# Variants of a minibinder against phosphonoacetate hydrolase

The target is phosphonoacetate hydrolase from Rhodobacterales, possibly a single domain of it.

Target sequence: MTWGTLMSRAHGMCEFCGGMDDCLPVEVEGAGEILVCAICDSDPPVEHWRCLESAARSEVPEVQVAVWRKLGEIEAPWAEKIRSGMALSPEAQALV

Starting binder sequence: GHAHSPEYIIYSIKEMFEENMRTFKERVERGIKKTGESREEVIKFYIIQMLYILKHLIFVLLD

Predicted structure:
């Protein structure tokens, strides 16, 4: 149930980059689990995170919190541009 | 985002599926270490993940 529900919600894809390879559940503190591929979970280079432009449009609160926090760790104009454009759900807003 | 041709997408998904099959045992061991779940639960998870990879390939082929 928990893992099957997560896979269905994520469509079998990393909820950060959309990759389908070697995804595992990752806990988002206070929010719950998201599905994350090994590449995104490997402390990749900062430029990798440009992929979050798409993930920032997610309607899933756990993903919104994760993306918001990740972009907040990046000191770059493009990261702030993506972050400022996010439309956080009430659930996500309460957690950030 | 950049769009890739259907042929390239199909090739990429096929290669991913074959790699998952080749390294299934190794992936299960890593999943157990990462999540702390039983071998049975991790096996179920990776089988489900492989089914989603196949589902995506089918959607591309039927497009």

All structures and binding changes described here are computed predictions rather than measurements.

## N20R and Y52N

In the starting binder, N20 on helix 1 hydrogen-bonds to target D21, and Y52 on helix 2 rests against target M7, H11 and G12. Judged against this parent sequence, the N20R/Y52N variant's predicted hold on the target is neither firmer nor looser, and the parent stays.

R20 forms a salt bridge with target D21 and a hydrogen bond to the target M20 backbone, while N52 retains only target M7. A gain at one position may offset a loss at the other.

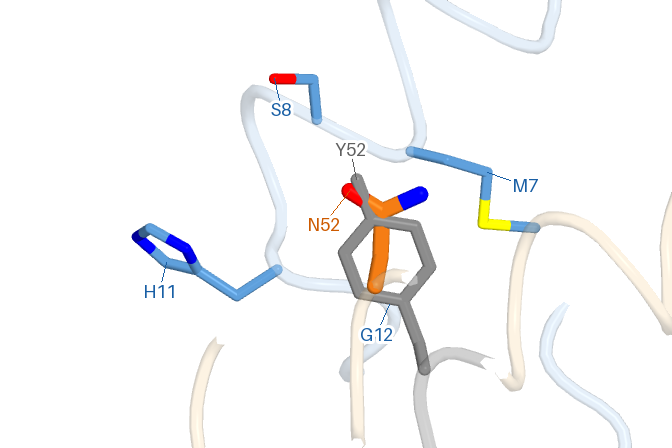
Y52N beside target M7, S8, H11 and G12, with the old side chain gray, the new one orange and target residues blue. The close-ups each come from a single predicted structure, whose polar contacts are dashed; the text goes by what most predictions agree on, which may be fewer bonds.

## R30N and Y46N

Binder R30 on helix 1 forms a salt bridge with target D22, while Y46 on helix 2 hydrogen-bonds to that aspartate and touches target L24. The R30N/Y46N variant is predicted to bind worse and is set aside.

It cannot be placed on the target with confidence, so its contacts are unknown. Removing two partners of target D22 at once is a possible cause.

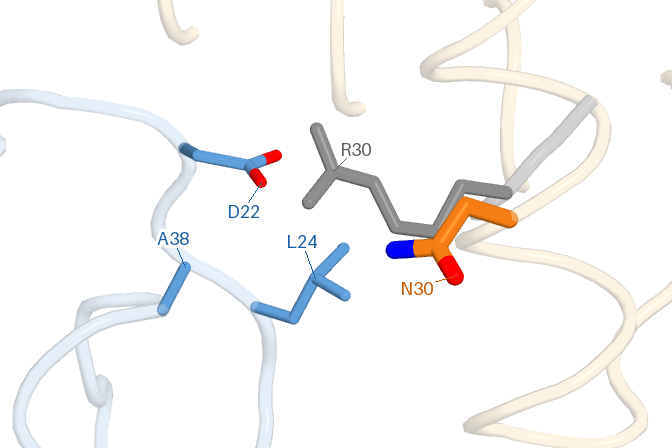
R30N with target D22, L24 and A38.

## G31A

Binder G31, on helix 1, only grazes target L24. The modelled complex with the binder bearing G31A is likely tighter than with the parent sequence, and the mutation is carried forward.

A31 sits against target L24, which binder K34 no longer touches. The added methyl group probably supplies a small hydrophobic contact, and alanine also favors a helix more than glycine does.

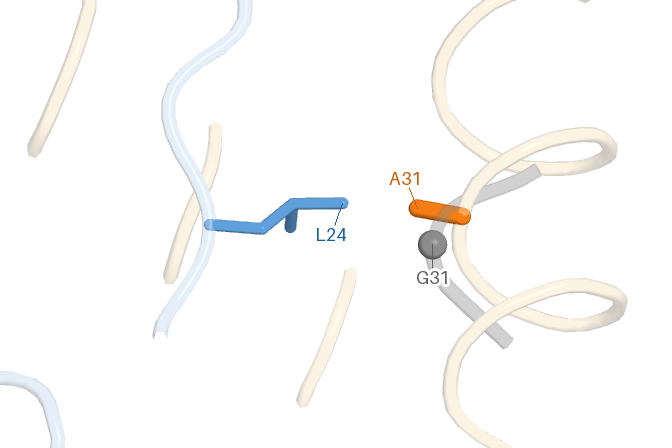
G31A with target L24.

## F45N

Binder F45, on helix 2, covers a largely hydrophobic patch of target W3, M7, C23, L24, P25 and L35. Relative to the parent sequence, the F45N variant's predicted hold is far looser, so the parent is retained.

N45 reaches only target W3 and M7. Elsewhere, binder I13 and M16 lose target M20, although binder I53 gains it. With the neighboring residues as they are, a small polar side chain seems unable to stand in for the ring.

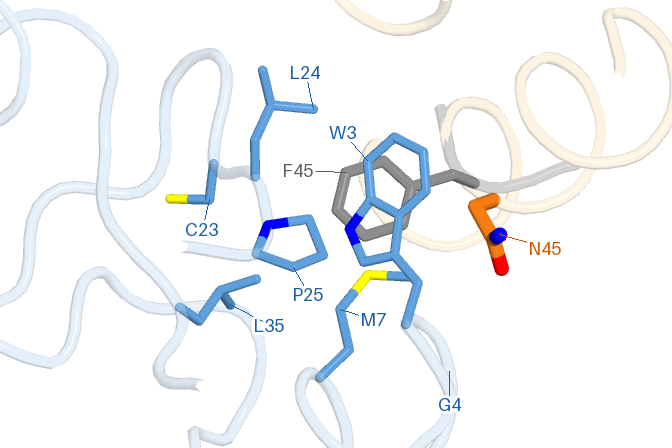
F45N with target W3, G4, M7, C23, L24, P25 and L35.

## F45N and Y46V

This variant replaces binder F45, over the hydrophobic patch, together with Y46, which hydrogen-bonds to target D22. The F45N/Y46V variant is predicted to bind better and becomes the parent sequence, with G31A retained.

N45 again contacts target W3 and M7, and V46 just brushes W3. Binder A31 shifts from target L24 to W3, and binder K34 returns to L24. Since F45N alone is unfavorable, Y46V makes the difference in this background, perhaps because a smaller neighbor lets the helices settle differently around target W3.

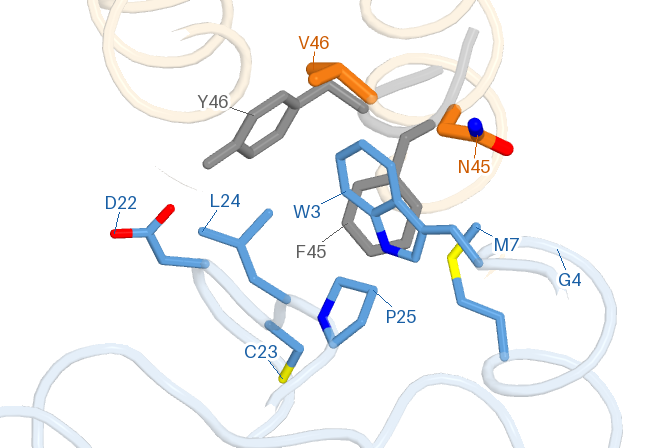
F45N and Y46V with target W3, G4, M7, D22, C23, L24 and P25.

## R30Y and N45V

Binder R30 pairs with target D22, and N45 touches target W3 and M7. The modelled complex bearing R30Y and N45V is likely looser than with the parent sequence, and neither mutation is kept.

Y30 lies against target D22, L24 and A38 without a salt bridge, and V45 keeps only target W3. Binder M16 and N20 lose their contacts with the target's M20–D21 loop segment, which may outweigh the new packing.

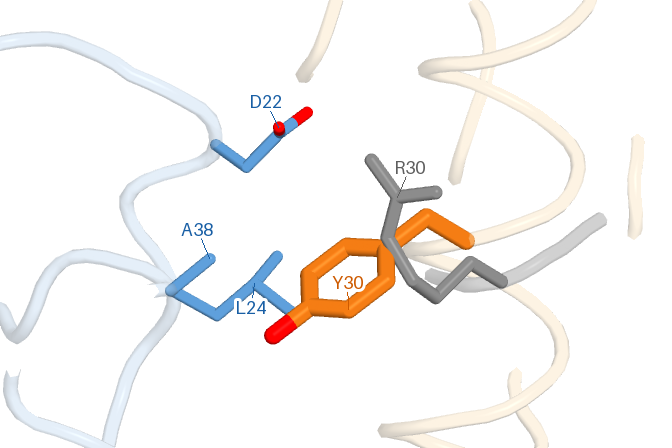
R30Y with target D22, L24 and A38.

## K34R and I53N

Binder K34 on helix 1 touches target L24 and forms a salt bridge with target D41, while I53 on helix 2 skims target M20. Compared with the parent sequence, the K34R/I53N variant has a looser predicted hold and is dropped.

R34 preserves both lysine contacts, and N53 meets target M20 and hydrogen-bonds to its backbone. Binder M16 and N20 again disengage from that loop, so the new bond may come at the expense of existing contacts.

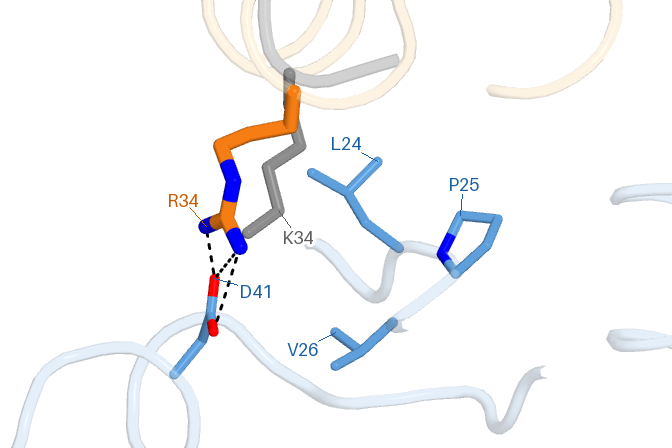
K34R with target L24, P25, V26 and D41.

## R30N and H56G

Binder R30 supplies a salt bridge to target D22, and H56 on helix 2 leans on target M20. The R30N/H56G variant is expected to bind about as well as the parent sequence, which stays.

Neither new residue makes a lasting target contact, and the bridge from binder K34 to target D41 also disappears. These interactions appear dispensable here, possibly because exposed salt bridges gain little over contact with water.

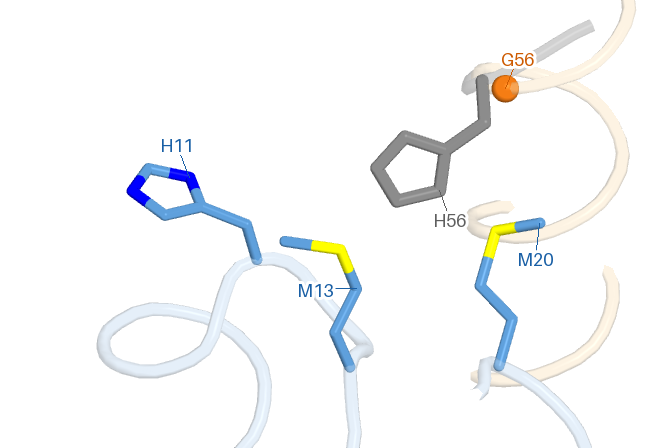
H56G with target H11, M13 and M20.

## N45Y

Binder N45 lies against target W3 and M7. With N45Y, the modelled complex is likely looser than with the parent sequence, so asparagine is retained.

Y45 contacts target W3 and G4 rather than M7, and binder T35 replaces binder V42 against W3. The ring does not recover the broad patch that F45 once covered, suggesting that it fits poorly in the arrangement adopted with V46.

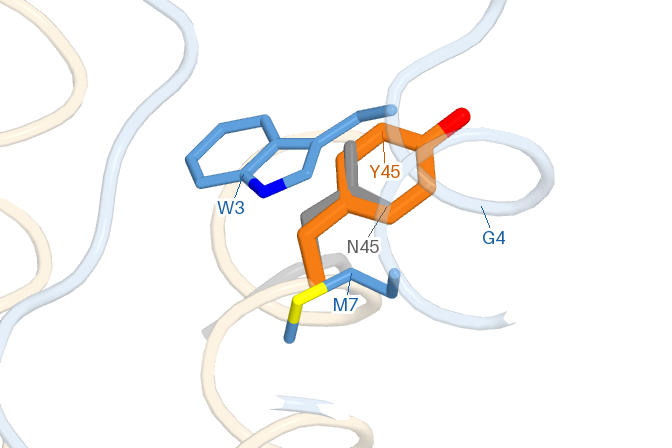
N45Y with target W3, G4 and M7.

## I48W and Y52N

On binder helix 2, I48 touches target M7, and Y52 spans target M7, H11 and G12. The I48W/Y52N variant's predicted hold is neither firmer nor looser than that of the parent sequence, which is kept.

W48 reaches target M7 and G12, while N52 makes only glancing contact with target H11, G12 and M20. The indole may replace some of the tyrosine's packing, although Y52N is also tolerated alongside N20R.

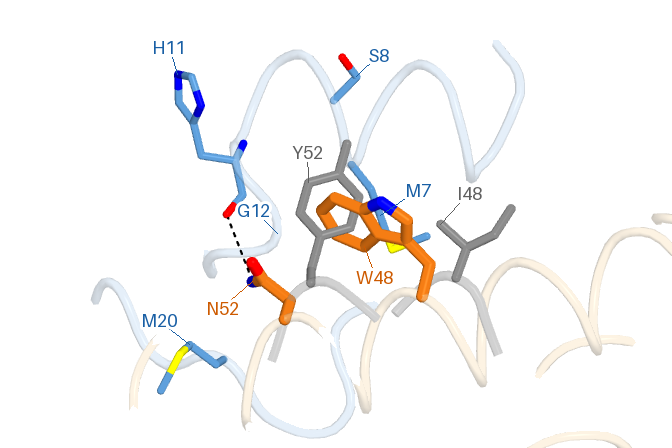
I48W and Y52N with target M7, S8, H11, G12 and M20.

## I13V and Y52D

Binder I13 on helix 1 rests on target M20, and Y52 covers target M7, H11 and G12. The I13V/Y52D variant is predicted to bind far worse than the parent sequence and is discarded.

No reliable binding geometry emerges, so contacts cannot explain the result. A negative charge facing an already acidic target may be costly, as may a shorter side chain at position 13.

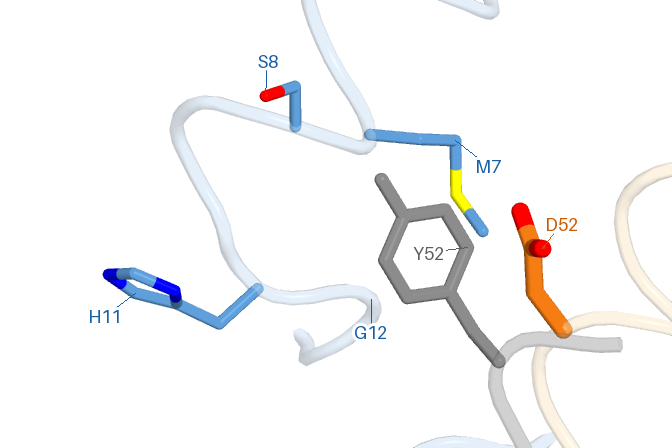
Y52D with target M7, S8, H11 and G12.

## M16F and K55G

Binder M16 on helix 1 contacts target M20 and D21, whereas K55 on helix 2 has no persistent target partner. The modelled M16F/K55G complex is likely far looser than with the parent sequence, which stands.

Neither new residue steadily engages the target. Binder N20 loses its hydrogen bond to target D21, and binder R27 its bridge to target D22. The rigid ring may not fit where flexible methionine does, or glycine may weaken helix 2.

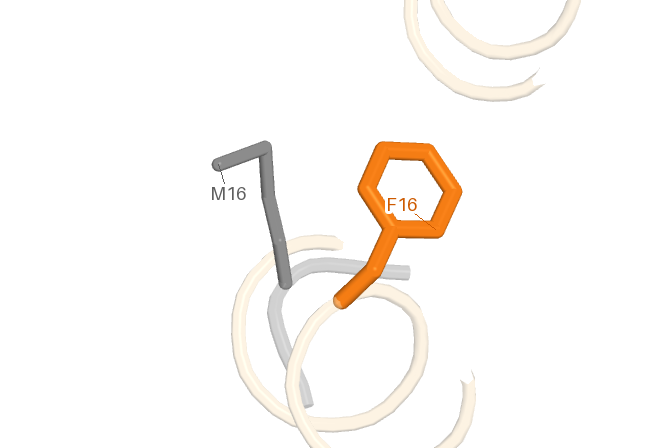
M16F, with the old binder laid onto the new pose and no target residue near enough to draw.

## I13A and K34R

Binder I13 touches target M20, and K34 engages target L24 and D41. Against the parent sequence, the I13A/K34R variant's predicted hold is far looser, and it is not adopted.

A13 no longer reaches target M20, while R34 keeps both lysine contacts. Lost hydrophobic bulk at position 13 is a plausible cause, consistent with the I13V variant. However, both variants containing K34R also fare poorly, so arginine may contribute.

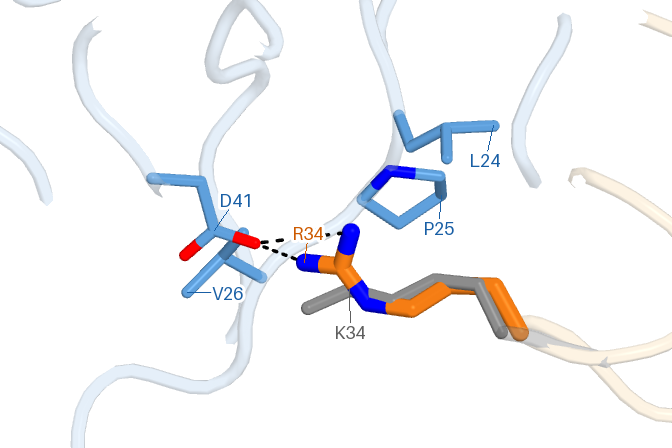
K34R beside target L24, P25, V26 and D41.

## I48F and H56Y

Binder I48 and H56 rest on target M7 and M20, respectively. The I48F/H56Y variant is expected to bind worse, leaving the parent sequence in place.

Both contacts persist and F48 adds target G4, while binder Q49 loses its contact with target D22. These small changes do not clearly explain the result.

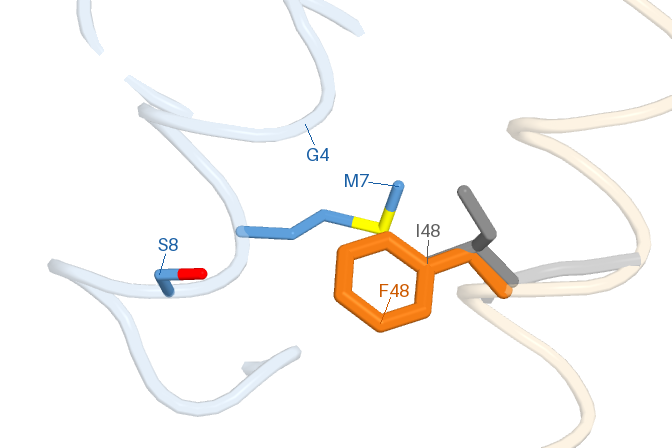
I48F with target G4, M7 and S8.

## R27K and H56Y

Binder R27 on helix 1 forms salt bridges with both target D21 and D22, and H56 touches target M20. The modelled complex bearing R27K and H56Y is likely looser than with the parent sequence, and both mutations are dropped.

K27 bridges only target D21, and Y56 stays on target M20. Lysine may span two carboxylates less well than arginine's broad guanidinium group, but H56Y, shared with the preceding variant, could equally be responsible.

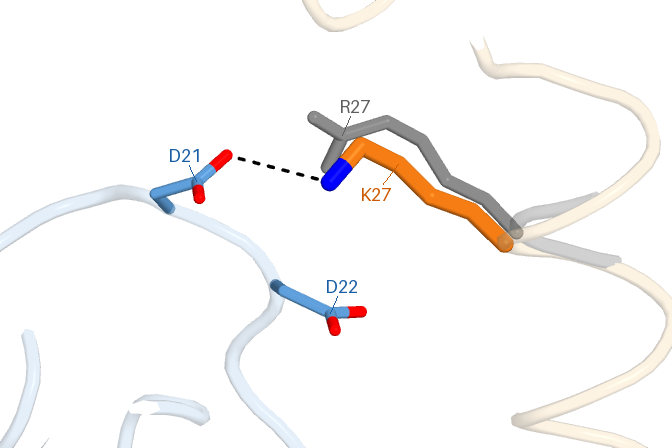
R27K with target D21 and D22.

## R30K and Y52F

Binder R30 pairs with target D22, and Y52 lies across target M7, H11 and G12. The R30K/Y52F variant's predicted hold about matches that of the parent sequence, which remains.

F52 keeps the tyrosine's contacts, suggesting that the hydroxyl adds little. K30 finds no stable target partner and binder R27 also releases target D22, so bridges to this aspartate seem optional.

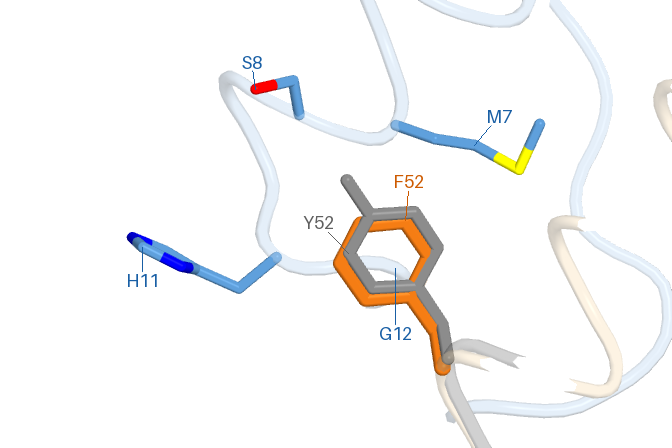
Y52F with target M7, S8, H11 and G12.

## N45Q and D63N

Binder N45 contacts target W3 and M7, while D63, at the binder's C terminus, makes no regular target contact. The N45Q/D63N variant is predicted to bind better than the parent sequence, and both mutations are kept.

Q45 touches only target W3, now joined by binder T35 and E37, and binder Q49 gains a hydrogen bond to the target G12 backbone. Binder A31 loses target W3, I48 loses target M7, and N63 remains unengaged. The longer amide may reseat the binder, or removing a negative charge may ease repulsion from the acidic target.

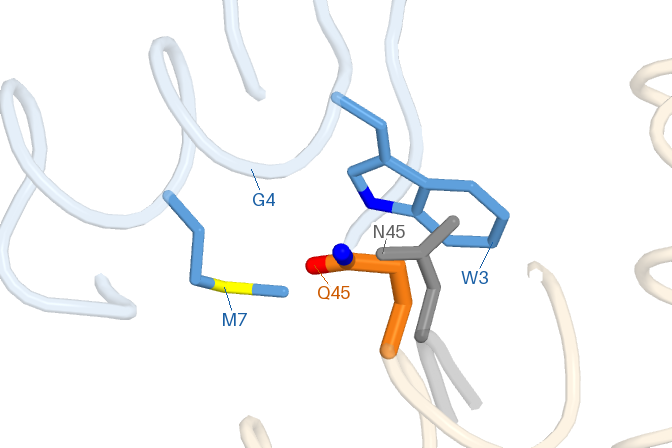
N45Q with target W3, G4 and M7.

## Final design

The best design overall carries G31A, F45Q, Y46V and D63N. It has a confidently modelled interface and is predicted to bind far better than the starting binder.

Final sequence: GHAHSPEYIIYSIKEMFEENMRTFKERVERAIKKTGESREEVIKQVIIQMLYILKHLIFVLLN

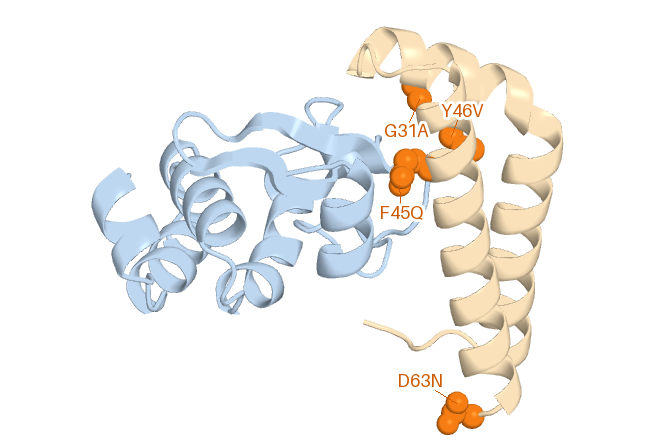
The final complex, with the target pale blue, the binder pale orange and side chains that differ from the start as orange spheres.

## What the predictions favor

Along binder helix 1, the predictions favor hydrophobic I13 and flexible M16 near target M20, with a hydrogen-bond donor at position 20 and arginine at 27 facing target D21. Alanine is preferred to glycine at 31, whereas the salt bridges from binder R30 and K34 appear optional.

Binder T35, E37, V42 and Q45 gather around target W3. Positions 45 and 46 are best chosen together, with an amide side chain beside valine the favored pairing. Binder Q49 hydrogen-bonds to the target backbone at G12, M20 and C23, though no variant tests it. Tyrosine or phenylalanine at 52 covers target M7, H11 and G12, and asparagine is tolerated there in the pairs tried.

The predictions argue against N45 beside Y46, and Y45 beside V46. Less certainly, because they appear only in paired mutations, they disfavor a smaller residue at 13, aspartate at 52, arginine at 34, phenylalanine at 16 and tyrosine at 56.